# Side-chain replacements in a nanobody against a BolA family regulator

The target was a BolA family transcriptional regulator from Enterobacterales.

Target sequence: MNNEEITLQKEITIILEKKLNLKQIYVTGDSNHIKIIAVSNIFKNISPVERQKMIYKPLISMITNKKIHAVSIVSYTSNEWKINNK

Starting nanobody sequence: EVQLVESGGGLVQPGGSLRLSCAASGFTFSSFYMSWVRQAPGKGLEWIGDIKTDGSTNYNPSLKSLVTISRDNSKNTLYLQMNSLRAEDTATYYCTALKRSDDDDLEFTVYWGQGTTVTVSS

All structures, and all effects of replacements on binding, were computed rather than measured.

## Phe108 to His

Replacing Phe108 (numbered sequentially along the chain) with His in the nanobody's CDR3 loop was predicted to diminish binding sharply. Phe108 had rested against target Pro48, Val49 and Gln52, with its backbone hydrogen-bonded to that of target Ile73. The His design could not be placed reliably, perhaps because a smaller, more polar ring suited this largely nonpolar patch poorly. The starting nanobody remained the parent sequence.

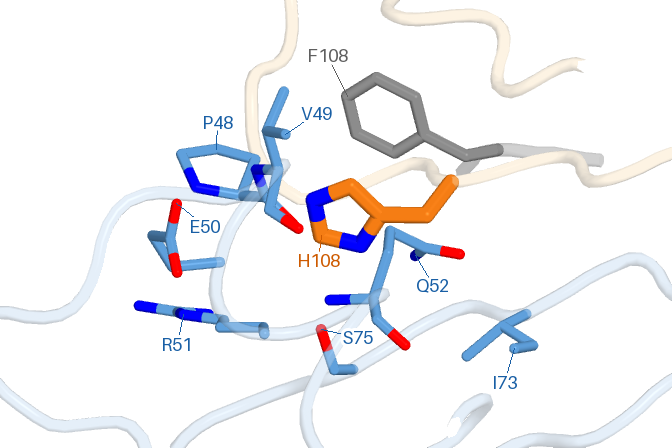
Phe108 to His, overlaid on the parent's pose, with the old side chain gray, the new one orange and target residues including Pro48, Val49 and Gln52 blue. Only one of the repeated predictions is pictured each time, with dashes for its possible hydrogen bonds; the text counts only contacts that most of the models share.

## Asp105 to Gln

Asp105 to Gln, in CDR3, scored about level with the parent sequence and was not kept. Asp105 had only grazed target Pro48, and Gln made no lasting contact, so the charge here seemed to matter little.

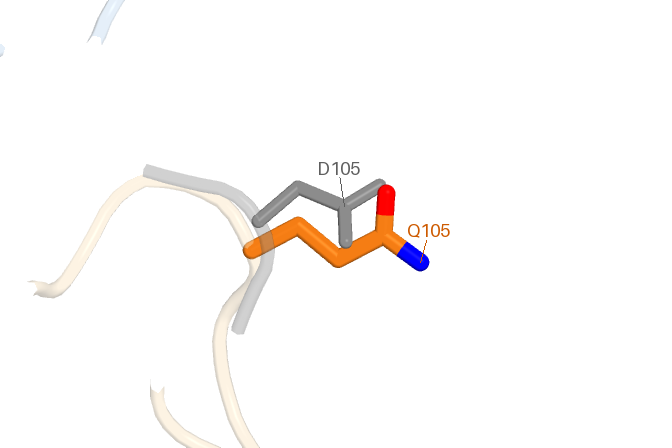
Asp105 to Gln, with no target residue near enough to be drawn.

## Leu106 to Gly and Val110 to Met

The design pairing Leu106 to Gly with Val110 to Met, both in CDR3, scored far below the parent sequence. Leu106 had lain against target Pro48 and Tyr76, while Val110 met target Tyr56 and formed a backbone hydrogen bond with target Val71. No dependable complex emerged. Glycine removes a side chain and loosens the backbone, a plausible cost, but Met may also have contributed.

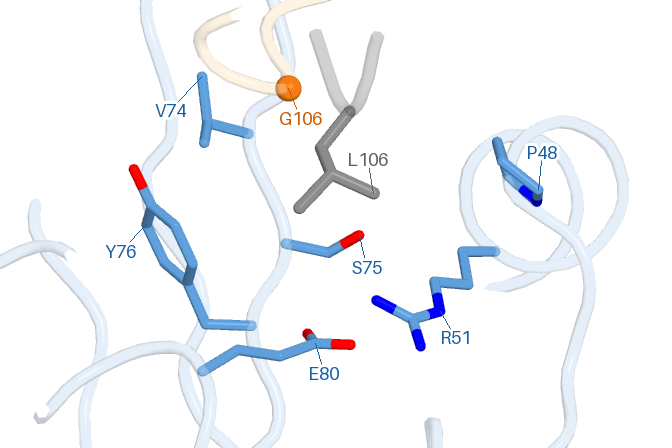
Leu106 to Gly, near target Pro48, Tyr76 and Glu80.

## Thr109 to Leu and Tyr111 to Ile

Together, the CDR3 replacements Thr109 to Leu and Tyr111 to Ile were predicted to diminish binding greatly. Thr109 had touched target Val71 and hydrogen-bonded to target Ser72, and Tyr111 had covered target His69 and Ala70. The new binding geometry was uncertain, but Leu lacks a hydroxyl and Ile a flat ring, and either loss could have mattered.

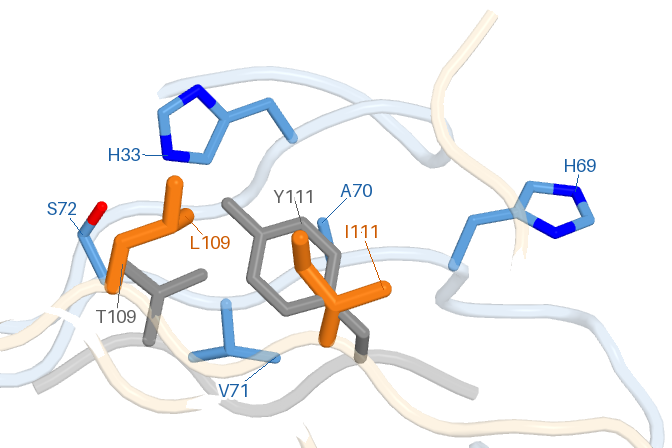
Thr109 to Leu and Tyr111 to Ile, beside target His69, Ala70, Val71 and Ser72.

## Thr109 to Glu

On its own, Thr109 to Glu scored far below the parent sequence. The model found no convincing placement for it. A long, charged side chain probably fitted badly where compact threonine had met target Val71 and Ser72.

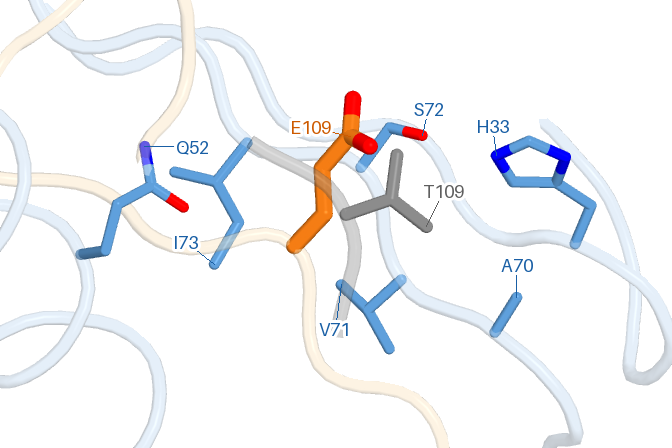
Thr109 to Glu, overlaid on the parent's pose near target His33, Val71 and Ser72.

## Asp105 to Trp and Thr109 to Phe

With Asp105 to Trp and Thr109 to Phe, the design scored below the parent sequence. Its position on the target was unresolved. Phe could not reproduce threonine's side-chain bond to target Ser72, although a bulky Trp near target Pro48 may have carried its own cost.

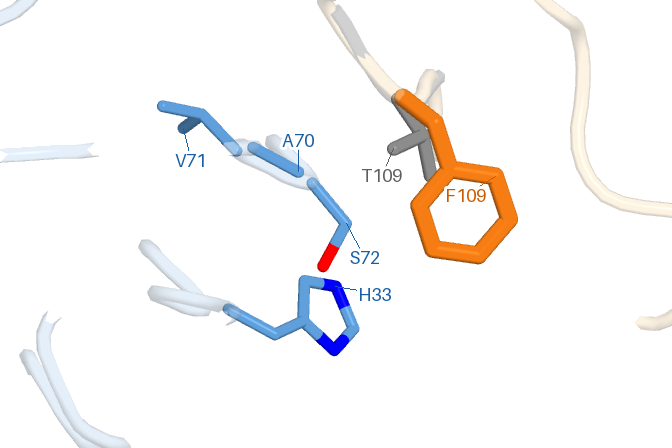
Thr109 to Phe, with target His33, Ala70, Val71 and Ser72.

## Thr109 to Asp

Thr109 to Asp was predicted to diminish binding, and gave no trustworthy complex. Asp is close to threonine in size, so length alone seemed unlikely to explain the Glu result. Both acids add charge and remove the hydroxyl and branched shape that had sat against target Ser72.

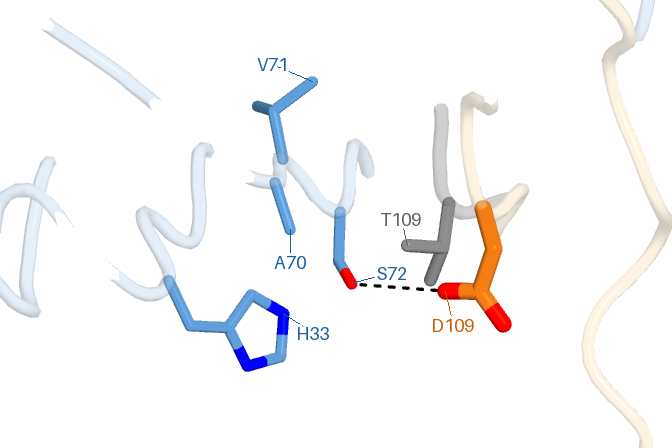
Thr109 to Asp, beside target His33, Val71 and Ser72.

## Asp104 to Asn and Phe108 to Tyr

Combining Asp104 to Asn with Phe108 to Tyr in CDR3 was predicted to boost binding, and this design became the parent sequence. Asp104 had only brushed target Val74 and Tyr76, whereas Asn hydrogen-bonded to that tyrosine. Tyr108 preserved phenylalanine's contacts with target Pro48, Val49, Gln52 and Ile73. The new bond offered a possible explanation, but neither replacement was tested alone.

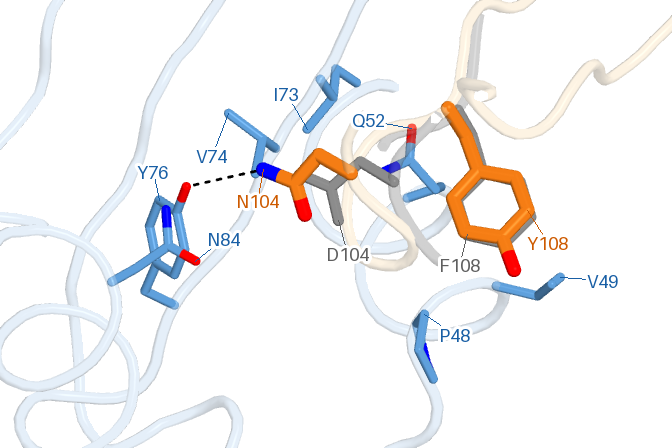
Phe108 to Tyr and Asp104 to Asn, among target Pro48, Val49, Gln52 and Tyr76.

## Leu98 to Ser and Thr109 to Ser

The CDR3 pair Leu98 to Ser and Thr109 to Ser scored below the parent sequence. Leu98 had leaned on target Val49, while Ser98 scarcely reached target Gln52. Ser109 kept the hydrogen bond to target Ser72 but lost the packing there, and binder Tyr111 lost its contact with target His69. Keeping the hydroxyl apparently could not offset thinner packing across these sites.

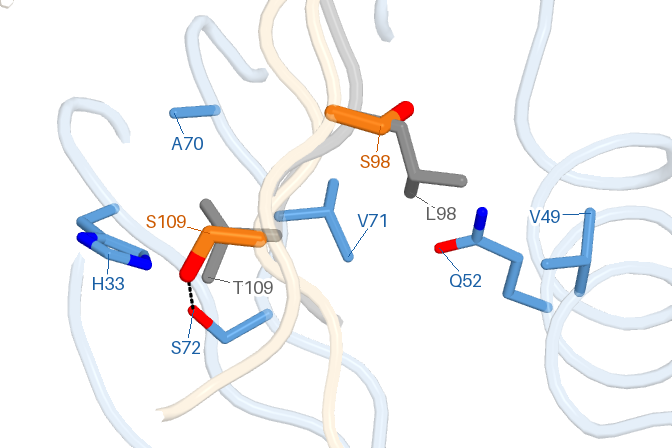
Thr109 to Ser and Leu98 to Ser, with target Val49, Gln52 and Ser72.

## Asp50 to Trp and Thr109 to Ile

Asp50 to Trp in CDR2, made with Thr109 to Ile, was predicted to diminish binding severely. The parent's Asp50 had formed a salt bridge with target Lys53, which Trp cannot make. Ile retains threonine's branching but has no hydroxyl for target Ser72. With no reliable structure, either lost interaction remained a possible cause.

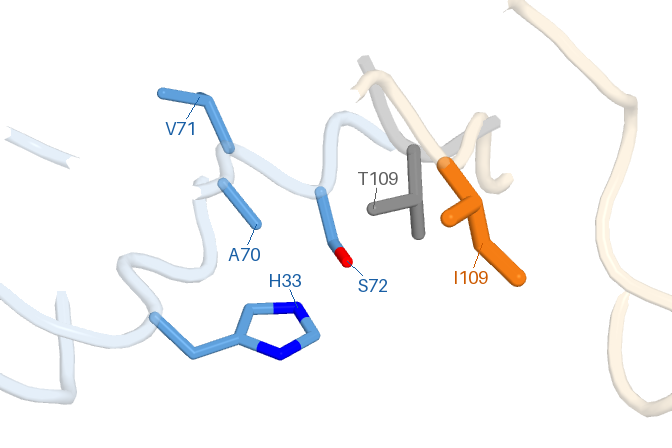
Thr109 to Ile, overlaid on the parent's pose beside target Val71 and Ser72.

## Tyr111 to Trp

The single replacement Tyr111 to Trp scored above the parent sequence and was carried forward. Tyr had contacted target His69 and Ala70, whereas Trp in this model contacted only Ala70. The contacts therefore did not explain the gain.

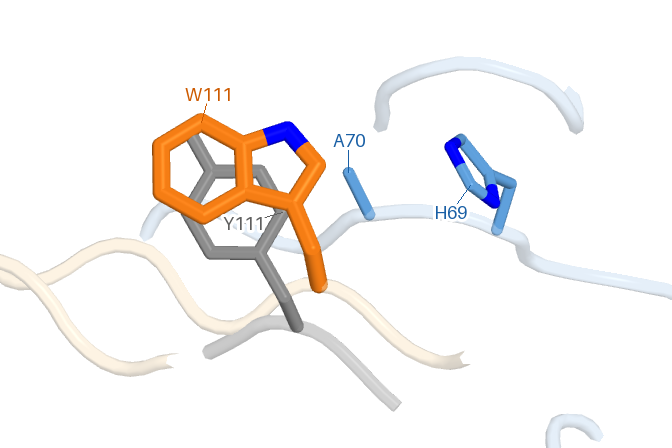
Tyr111 to Trp, next to target His69 and Ala70.

## Glu107 to Phe

Changing Glu107 to Phe in CDR3 gave a design that scored far below the parent sequence. Glu107 had lain against target Val74 and formed a salt bridge with target Lys35. The Phe design had no well-defined binding mode, suggesting that a nonpolar ring was a poor substitute for an acid near that lysine.

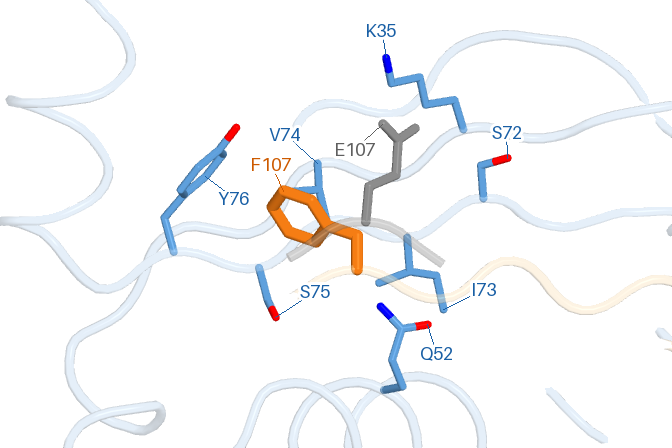
Glu107 to Phe, overlaid on the parent's pose near target Lys35 and Val74.

## Leu106 to Tyr and Val110 to Tyr

Leu106 to Tyr and Val110 to Tyr were jointly predicted to boost binding, and both entered the parent sequence. Tyr106 kept the contacts with target Pro48 and Tyr76, reached target Glu80 and gained a backbone hydrogen bond with target Ser75. Tyr110 retained the contacts with target Tyr56 and Val71, added packing against target Gln52 and Ile73, and hydrogen-bonded to that glutamine.

Elsewhere, the binder's framework Leu45 gained contact with target Thr64, while binder Glu107 lost its salt bridge, which thus seemed dispensable here. Tyrosine offers both a broad ring and a polar tip, and either position, or both, could have supplied the benefit.

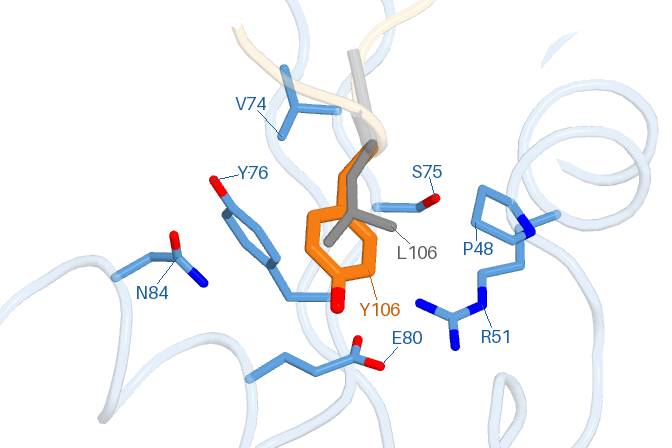
Leu106 to Tyr, among target Pro48, Ser75, Tyr76 and Glu80.

## Asp105 to Arg and Tyr106 to Trp

The design carrying Asp105 to Arg and Tyr106 to Trp scored far below the parent sequence. It could not be positioned with confidence. Trp may have been too bulky for tyrosine's place against target Pro48, Tyr76 and Glu80. Although binder position 105 had tolerated neutral Gln, reversing its charge could also have hurt.

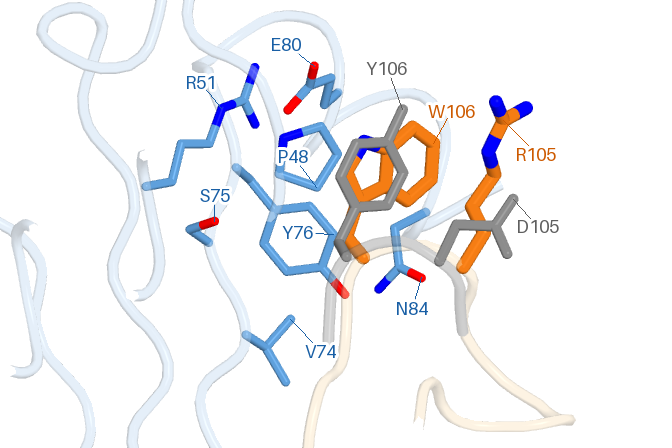
Tyr106 to Trp and Asp105 to Arg, near target Pro48, Arg51, Tyr76 and Glu80.

## Tyr108 to Phe and Thr109 to Asn

Tyr108 to Phe with Thr109 to Asn was predicted to diminish binding steeply, and left the complex poorly defined. Phe108 had made the same contacts as Tyr in the starting design, so suspicion fell more on Asn disturbing the fit against target Ser72. This pair could not establish that.

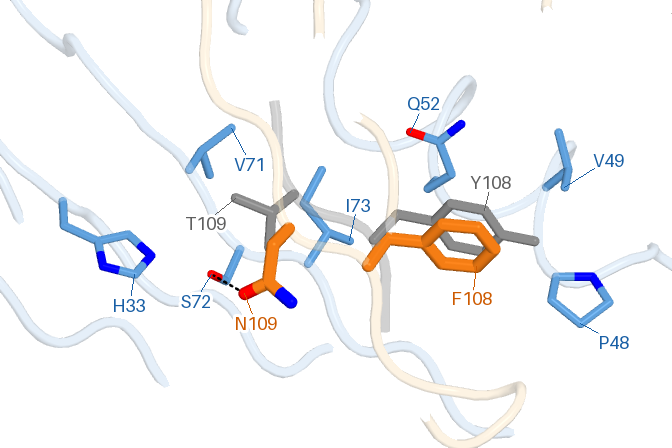
Tyr108 to Phe and Thr109 to Asn, with target Pro48, Val49, Gln52 and Ser72.

## Asn104 to Gln and Tyr110 to Trp

Asn104 to Gln plus Tyr110 to Trp scored far below the parent sequence. Gln104 preserved the hydrogen bond to target Tyr76. Trp110 still met target Tyr56 and Val71, but no longer engaged target Gln52 or Ile73. Binder Tyr106 also lost contact with target Pro48, and framework Trp112 lost its backbone bond to target His69. The larger ring may have unsettled the whole segment, though its effect was not isolated.

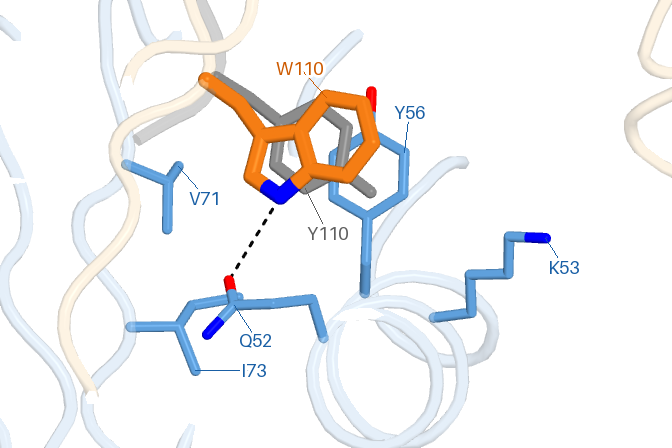
Tyr110 to Trp, beside target Gln52, Tyr56, Val71 and Ile73.

## The final design and what the target favored

The best design combined Asp104 to Asn, Leu106 to Tyr, Phe108 to Tyr, Val110 to Tyr and Tyr111 to Trp. It scored far above the starting nanobody, with a confidently predicted interface.

Final sequence: EVQLVESGGGLVQPGGSLRLSCAASGFTFSSFYMSWVRQAPGKGLEWIGDIKTDGSTNYNPSLKSLVTISRDNSKNTLYLQMNSLRAEDTATYYCTALKRSDDNDYEYTYWWGQGTTVTVSS

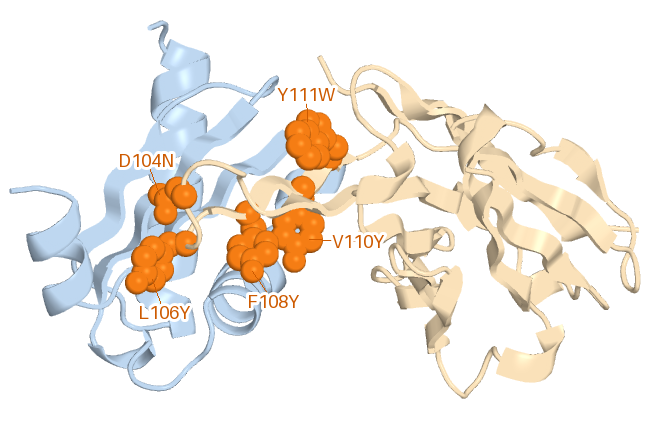
The whole final complex, with the target pale blue, the binder pale orange and side chains that differ from the start as orange spheres.

The predictions favored a binder running alongside the target's strand, with backbone hydrogen bonds from binder positions 106, 108, 110 and 112 to target Ser75, Ile73, Val71 and the adjoining His69. Framework Leu45 and Trp112, never varied, supplied nonpolar packing around target Ile60 and Thr64.

On the binder, they favored Tyr at 106, 108 and 110, Trp at 111 and a hydrogen-bonding Asn at 104, though only the Trp gain was isolated. Position 109 was best left as small, branched, hydroxyl-bearing Thr, since every design that replaced it scored lower, and 107 as Glu. The clearest things to avoid were acids at 109, His at 108 and Phe at 107. Paired replacements also cautioned against Trp at 106 or 110, shrinking 98 or 106, and giving up Asp50.